Mutating a nanobody against a DUF503 domain-containing protein

The target is a DUF503 domain-containing protein from Chloroflexota: MYVSGVTIRFSIKWSKSLKDKRSFTNSFKKKLQSKFNISISEIDDIDSIKFAHFGIVTTASSYKIISNRINKIYEYLNKSYLEAEMIKLEKFDLS

The starting nanobody, numbered sequentially along its chain, is: DVQLVESGGGLVQPGGSLRLSCAASESTVEDYNMAWYRQGPGEQRELVAVIFFFDYIRYADSVKGRFTISRDNAKNMVYLLMSNLRPEDTAVYYCNRGRNGPWGQGTQVTVSS

The predicted pose of the binder on its target:
Amino acid sequence: MYVSGVTIRFSIKWSKSLKDKRSFTNSFKKKLQSKFNISISEIDDIDSIKFAHFGIVTTASSYKIISNRINKIYEYLNKSYLEAEMIKLEKFDLS
Amino acid sequence: DVQLVESGGGLVQPGGSLRLSCAASESTVEDYNMAWYRQGPGEQRELVAVIFFFDYIRYADSVKGRFTISRDNAKNMVYLLMSNLRPEDTAVYYCNRGRNGPWGQGTQVTVSS
Repeated sequence: MYVSGVTIRFSIKWSKSLKDKRSFTNSFKKKLQSKFNISISEIDDIDSIKFAHFGIVTTASSYKIISNRINKIYEYLNKSYLEAEMIKLEKFDLS
Repeated sequence: DVQLVESGGGLVQPGGSLRLSCAASESTVEDYNMAWYRQGPGEQRELVAVIFFFDYIRYADSVKGRFTISRDNAKNMVYLLMSNLRPEDTAVYYCNRGRNGPWGQGTQVTVSS
């Protein structure tokens, strides 16, 4: 079993409340879950108005499958520039 | 190459409305952040509105409640509905695909009594 993922951190400079942040974070999670077979959660910055830090995880039976999926997620996020200033985007492997 | 073509600008009285359109030639607008910027005479280009690839929308404080950004993914179009226009909204309006994406040609909006 292979387990890999992506972490991403946003600076949402215009956010003025946790309500503003939740509107941003819920929309992001919903879109990613609709496009990819993943689990996604905020893993840090939980109480921050101005930052959101997500962990994205997936599993596969082969290295080729999981590597391809992680690369597609990474490329999608990296090409889809965000006004929020994507301040961290990293791949990781737990296997 | 992706081309962005703005249209719908014009002369309007204060309190009036205009709808700007941005047509993209090749890329789907669905997977990119799409934004409107404006530049007044002698001013720097400023962000007006963004629609993110995940459908989150942000407005500049100066236009919030008066302007509405939207997109039609099937037509590869982005719109800016401008209501209750003020003389301060006079500018050339530009469409943009993300921070490093291509710029459109611009469309002039003039609000004067």

All structures and outcomes described here are computed predictions, not laboratory measurements.

Round 1 makes four mutations: D31Y in CDR1, and F53Y, Y56R and R58K in CDR2. The binder's D31 forms a salt bridge with target K35 and hydrogen bonds with Y76 and S80, while its F53 lies against target F28, K31, Y76 and S80. Y56 contacts target W14, S23 and F24, and R58 contacts target W14 and E83. Predicted affinity decreases sharply. No reliable binding mode emerges, and the loss cannot be assigned to any one mutation.

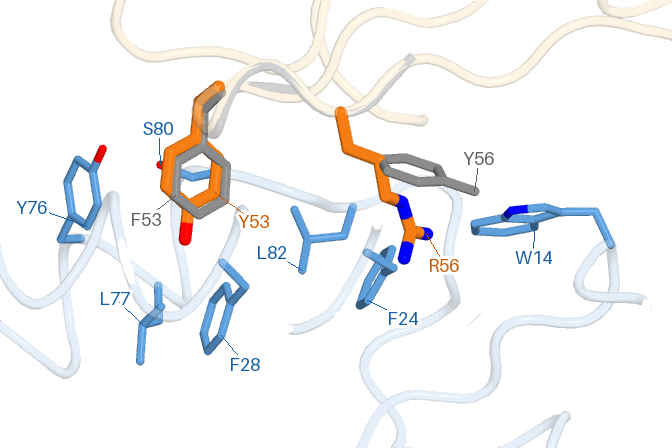
F53Y and Y56R near target W14, F24, F28 and Y76, with the variant overlaid on the earlier pose (old side chains gray, new ones orange, target residues blue). Each close-up shows one of several predicted models, with close polar atoms joined by dashes; the discussion ignores those that don't recur across predictions.

Round 2 tests F54T, replacing a CDR2 ring that rests on F24, S27, F28 and K31 of a target helix. The variant is predicted to bind much more weakly. Its placement becomes uncertain, probably because a small, polar threonine cannot cover this largely nonpolar patch.

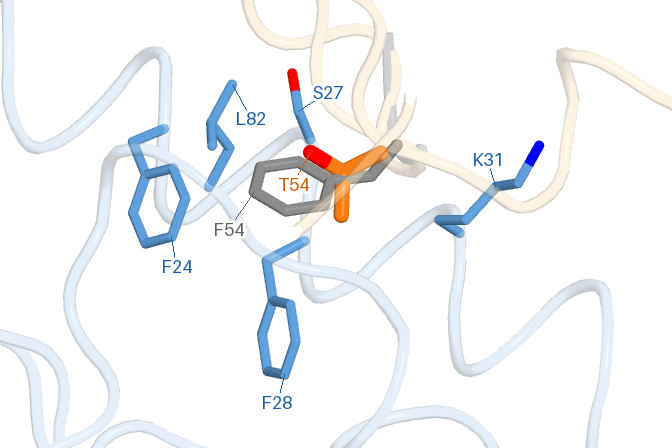
F54T beside target F24, S27, F28 and K31.

In round 3, Y56M replaces the tyrosine that hydrogen-bonds to target W14 and leans on W14, S23 and F24. The modelled interaction gets far weaker. Methionine reaches the same three residues without the hydrogen bond, while binder D31 loses its bond to target Y76 and binder F52 leaves target F24. A flexible chain may be a poor substitute for a flat ring next to two aromatic residues.

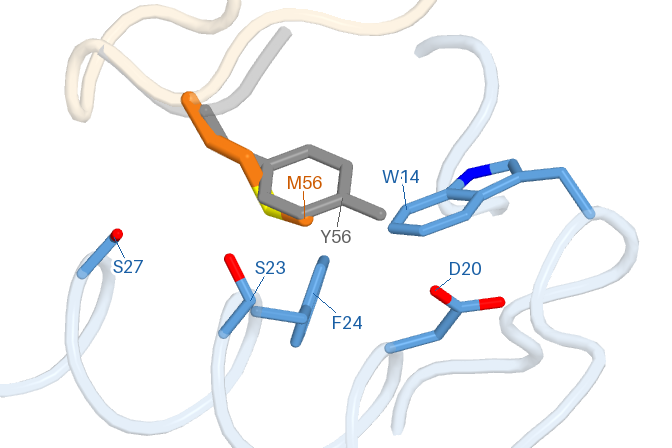
Y56M beside target W14, S23 and F24.

Round 4 exchanges the same tyrosine, with its contacts to target W14, S23 and F24, for proline (Y56P). This is expected to reduce affinity. Proline touches target F24 and S27 but misses W14, and binder F52 again leaves F24, although binder R99 gains a backbone hydrogen bond to target Y81. The lost aromatic surface is a likely cost, but the contacts do not explain why proline fares less badly than methionine.

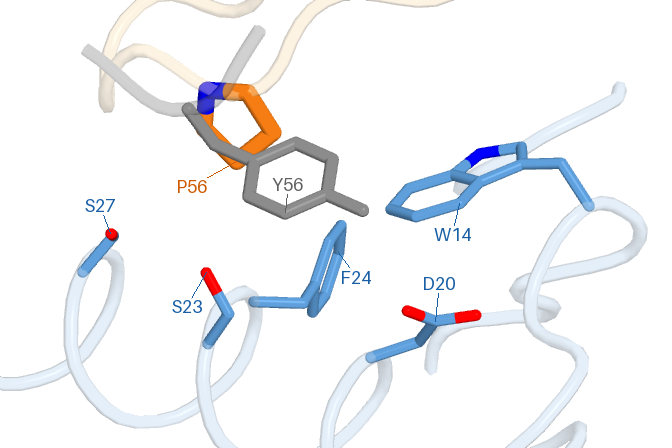
Y56P beside target W14, F24 and S27.

Round 5 introduces F53W, enlarging the ring that sits against target F28, K31, Y76 and S80. Predicted affinity increases, and the variant becomes the incumbent, the design on which subsequent mutations are made. Tryptophan keeps those partners and also reaches target L32 and K35. Elsewhere, binder D55 gains a salt bridge to target K31, and binder R99 a backbone hydrogen bond to target Y81. The broader indole probably fills the space between the two target helices more completely.

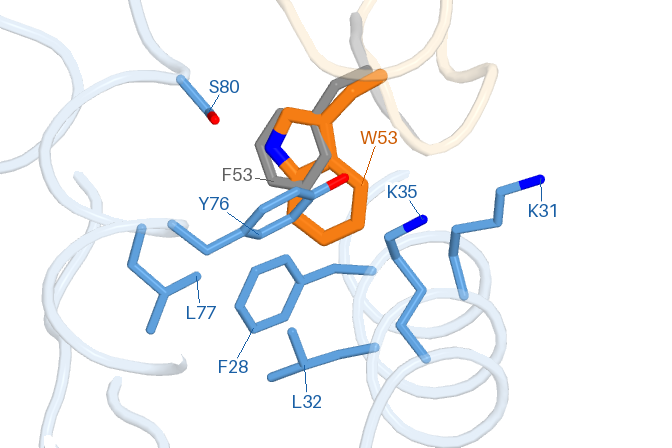
F53W among target F28, K31, L32, K35 and Y76.

Round 6 combines D31Y, F54Y, R58G and G98S. In the incumbent, D31 engages target K35 and Y76, F54 covers the helix around target F24 and F28, R58 lies on target W14, and G98 in CDR3 grazes target Y81 and L82. The set is expected to hurt binding severely. The complex has no dependable geometry. As in round 1, the acid that pairs with target K35 is removed, but neither round isolates that change.

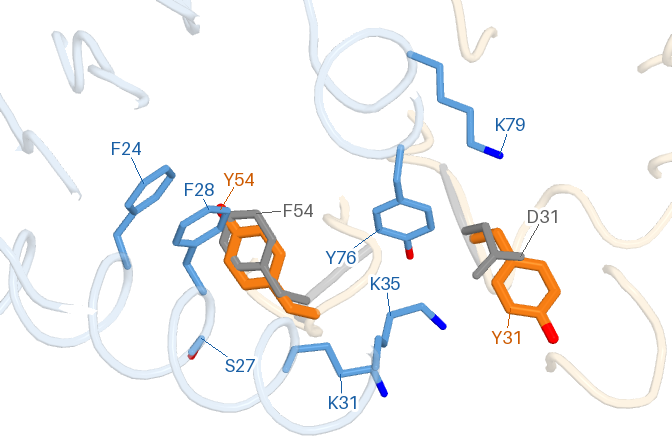
F54Y and D31Y near target F24, F28, K35 and Y76, with the variant overlaid on the earlier pose.

Round 7 tries F54Q, putting an amide in place of the ring on target F24, S27, F28 and K31. The modelled interaction weakens greatly. No convincing complex forms, which suggests that a polar side chain longer than threonine is no better suited to this surface.

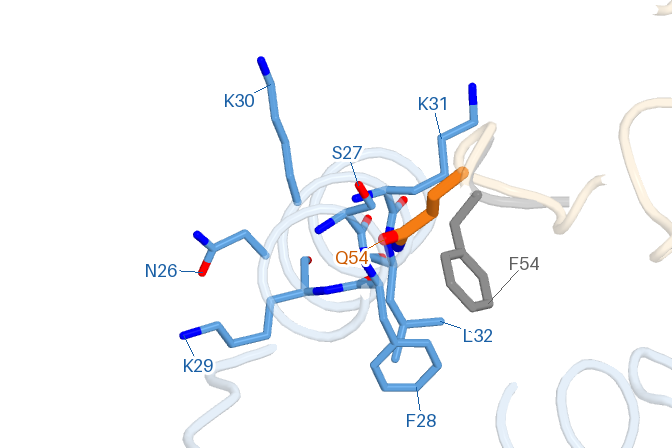
F54Q near target S27, F28 and K31, with the variant overlaid on the earlier pose.

Round 8 places a positive charge against the same helical patch with F54R. Here too, predicted affinity falls steeply. The binder has no well-defined position on the target. Repulsion from target K31 may contribute, but the loss shared with threonine and glutamine points more simply to the missing hydrophobic ring.

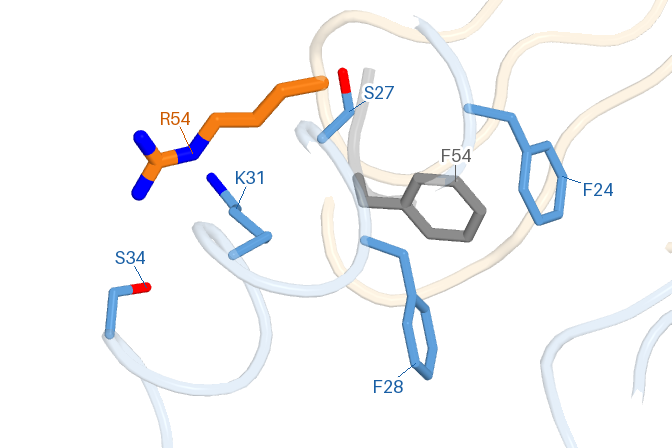
F54R near target F24, F28 and K31, with the variant overlaid on the earlier pose.

In round 9, Y56V shortens the side chain that spans target W14, S23 and F24. The variant is predicted to bind far more weakly than the incumbent. Valine touches only W14, so hydrophobicity without the reach and flat face of a ring appears insufficient here.

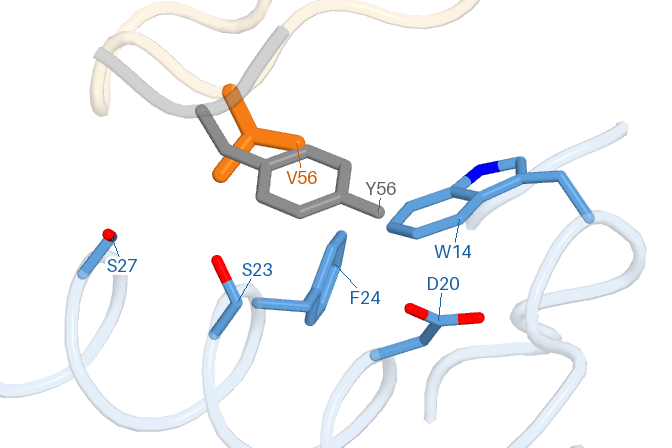
Y56V beside target W14, S23 and F24.

Round 10 brings together Y32N, N33I, F52L and R99S. Binder Y32 rests on target K79, N33 and R99 both contact target Y81, N33 also bonds to the backbone of target S80, and F52 touches target W14, F24 and E85. The combination is expected to reduce affinity. The binder shifts, bringing N32 to target Y81, I33 to F24, and L52 to W14, S23 and F24, while S99 only brushes target K13. Binder D31 gives up target K35 and Y76 for a salt bridge with K31. The new arrangement seems not to repay what it loses, though no single mutation can be blamed.

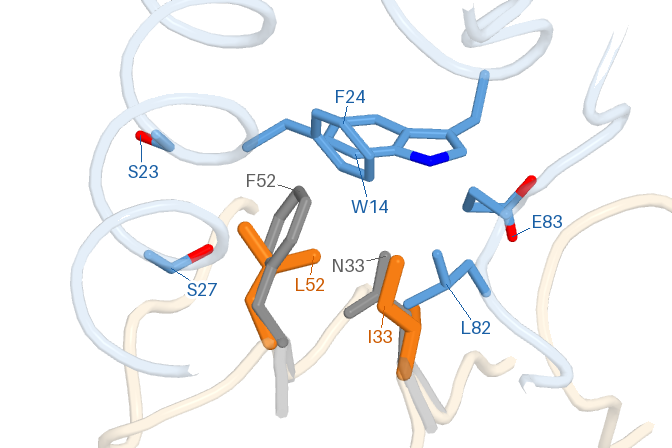
F52L and N33I near target W14, S23 and F24, with the old binder overlaid on the new pose.

Round 11 takes R99S alone, removing the CDR3 arginine that lies against target Y81 and bonds to it backbone to backbone. The modelled interaction gets stronger, and R99S joins F53W in the incumbent. Serine makes no lasting contact with the target. Instead, binder F52 gains target Y81 and binder W53 gains target L77 and K79, while the framework residue D61 loses its salt bridge to target K16. The benefit is probably indirect, with the smaller residue allowing Y81 and its loop to settle against CDR2.

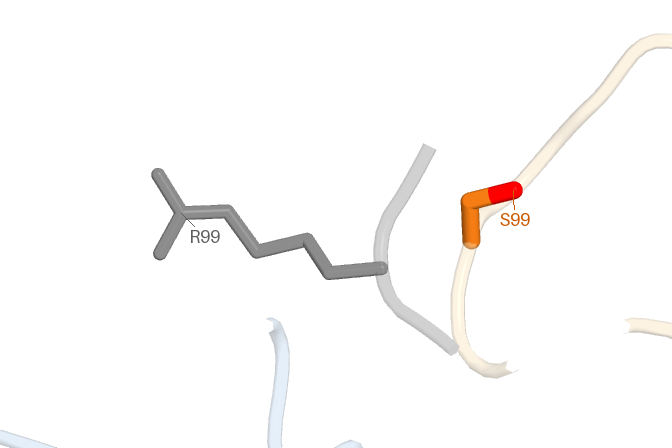
R99S, with the old binder overlaid on the new pose and no target residue close enough to be drawn.

Round 12 repeats Y56M on this incumbent, where the tyrosine still bonds to target W14 and contacts S23 and F24. Predicted affinity again decreases greatly. This time no credible complex is obtained, suggesting that the gains elsewhere have not made the ring dispensable.

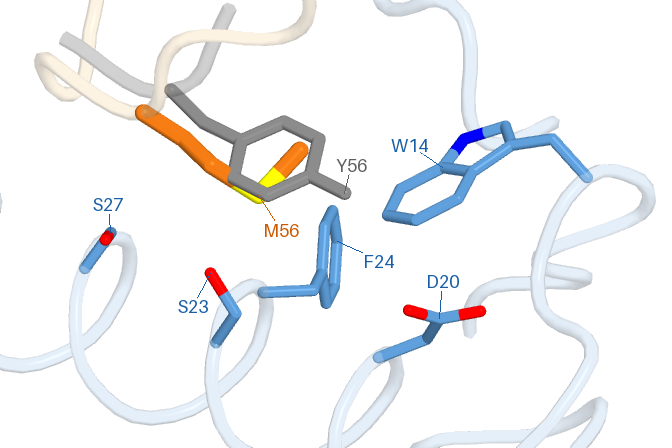
Y56M near target W14, S23 and F24.

Round 13 applies F52L by itself, at a position now touching target W14, F24, Y81 and A84. The mutation is expected to hurt binding substantially. Leucine contacts only target L82. Binder N33 also picks up L82, but binder W53 loses its contact with target L32 and its hydrogen bond to Y81, and binder D31 no longer lies against target Y76. A ring at position 52 may therefore help to seat its neighbours as well as making contacts of its own.

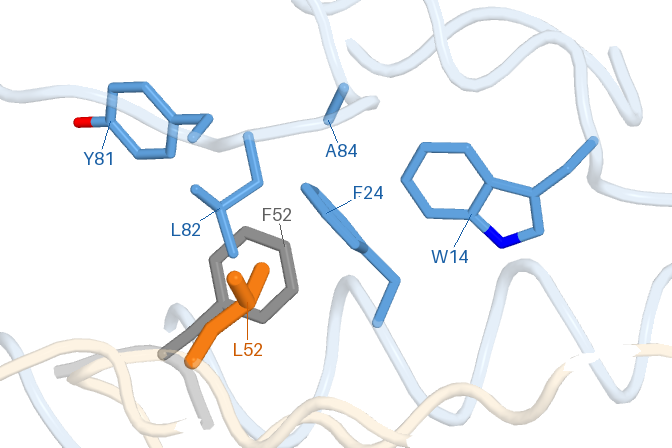
F52L among target W14, F24, Y81, L82 and A84.

Round 14 combines F52Y, Y56F, R97Q and G98S. The binder's F52 touches target W14, F24, Y81 and A84, and its Y56 bonds to W14 while contacting S23 and F24. In CDR3, R97 has no persistent partner and G98 skims target S80 and L82. The variant is predicted to bind more tightly, and all four mutations pass into the incumbent. Y52 hydrogen-bonds to the backbone of target Y81 and rests on Y81 and A84, binder N33 gains contact with Y81, and binder W53 leaves target K79. F56 keeps all three of its neighbours, while Q97 and S98 only skim target S80 and L82. The new hydrogen bond is a plausible contributor, although its effect is not isolated. At position 56, the ring appears to matter more than the hydroxyl.

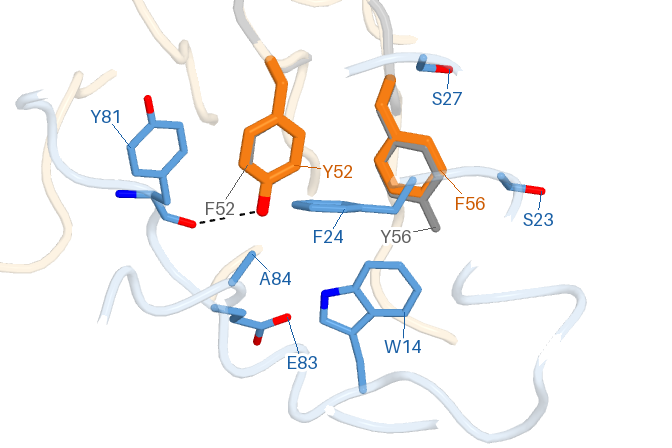
Y56F and F52Y among target W14, S23, F24, Y81 and A84.

Round 15 makes D31Q, W53E, F54W and Q97T. Binder D31 holds target K35 and Y76, W53 is surrounded by target F28, K31, L32, Y76, L77 and Y81, F54 covers its helical patch and Y81, and Q97 grazes target S80 and L82. The modelled interaction becomes much weaker. Several polar contacts nevertheless appear: E53 forms salt bridges with target K31 and K79 and bonds to Y76, W54 bonds to target S27, and T97 makes a backbone hydrogen bond with target S80. Q31 merely brushes target K79. These gains probably cannot offset the loss of the indole's extensive packing and the aspartate's interactions, though the individual costs are unknown.

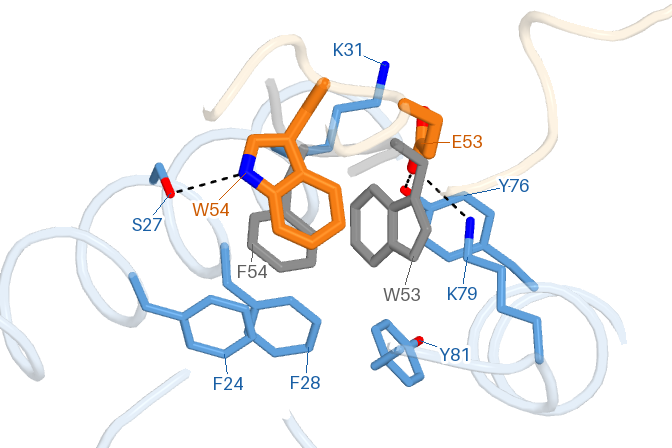
F54W and W53E among target F24, S27, F28, K31, Y76 and K79.

Round 16 tests Y32M, F54I, F56W and S98A. Binder Y32 contacts target K79, F54 and F56 together cover the surface from target W14 across F24 to K31, and S98 lies at the edge of target S80 and L82. Predicted affinity drops by a wide margin. M32 and A98 have no stable contacts, I54 keeps the helical patch but trades target Y81 for L82, and W56 adds target E83 and a hydrogen bond to S23. Binder N33 loses its bond to target S80, and framework L47 leaves target E83. Disturbed packing around the target loop may be responsible, but the contacts give no clear explanation for so large a loss.

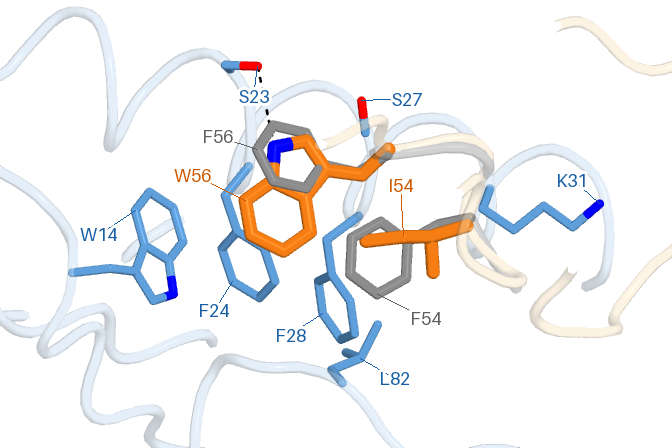
F54I and F56W among target W14, S23, F24, F28 and L82.

Round 17 introduces E30W, A35F, Q97S and S98T. All four original residues touch the target only lightly, E30 near target K31, K35 and Y76, and the others near target L82. The mutations are expected to reduce affinity greatly. None of the new residues holds a steady contact, and the binder moves: its Y52 gains target F24 and E85, while its D31 loses target K35 and Y76. Added bulk at binder positions 30 and 35 may displace the loops, although neither mutation is tested alone.

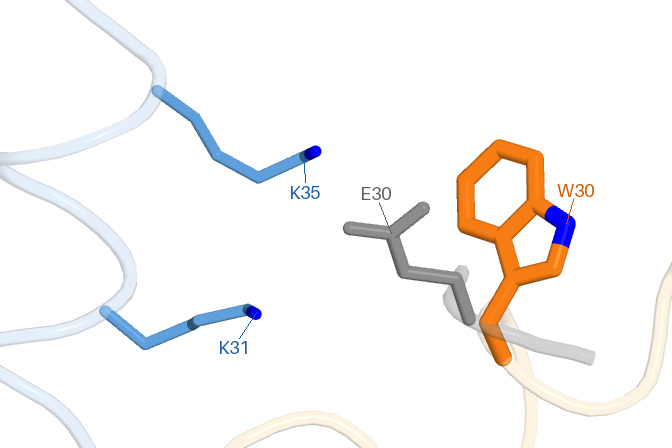
E30W near target K31 and K35.

The best design is the incumbent from round 14, which carries F52Y, F53W, Y56F, R97Q, G98S and R99S. It has a confidently modelled interface and is predicted to bind much more tightly than the starting nanobody.

Its sequence is: DVQLVESGGGLVQPGGSLRLSCAASESTVEDYNMAWYRQGPGEQRELVAVIYWFDFIRYADSVKGRFTISRDNAKNMVYLLMSNLRPEDTAVYYCNQSSNGPWGQGTQVTVSS

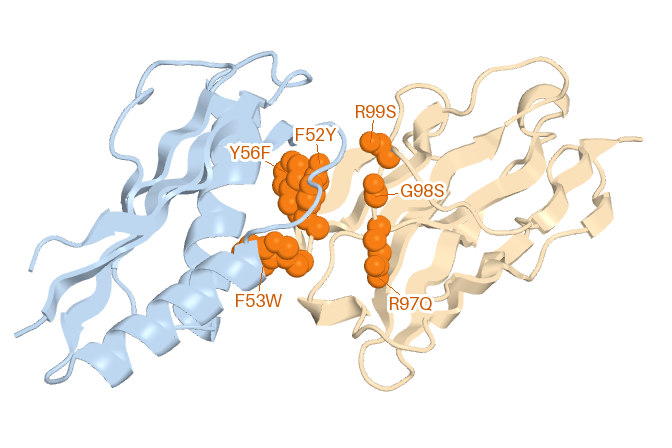
The final complex, with the target pale blue, the binder pale orange and the side chains that differ from the start shown as orange spheres.

For this target, the predictions favor an aromatic CDR2. Binder position 53 does best with tryptophan, which fits among target F28, K31, L32, Y76, L77 and Y81. Position 54 favors phenylalanine over target F24 and F28, and position 56 a phenylalanine or tyrosine beside target W14, S23 and F24. Position 52 also favors a ring, and tyrosine there can bond to the backbone of target Y81.

Around this core, the best design pairs binder D31 with target K35 and Y76, binder D55 with target K31, binder R58 with target W14 and E83, and binder N33 with target S80 and Y81, although none of these binder residues is tested alone. CDR3 contributes little direct contact, and serine is preferred to arginine at position 99. The predictions argue against small, polar or charged residues at 54, against non-aromatic residues at 52 and 56, and, more tentatively, against removing D31, adding bulk at the periphery or trading aromatic packing for extra salt bridges.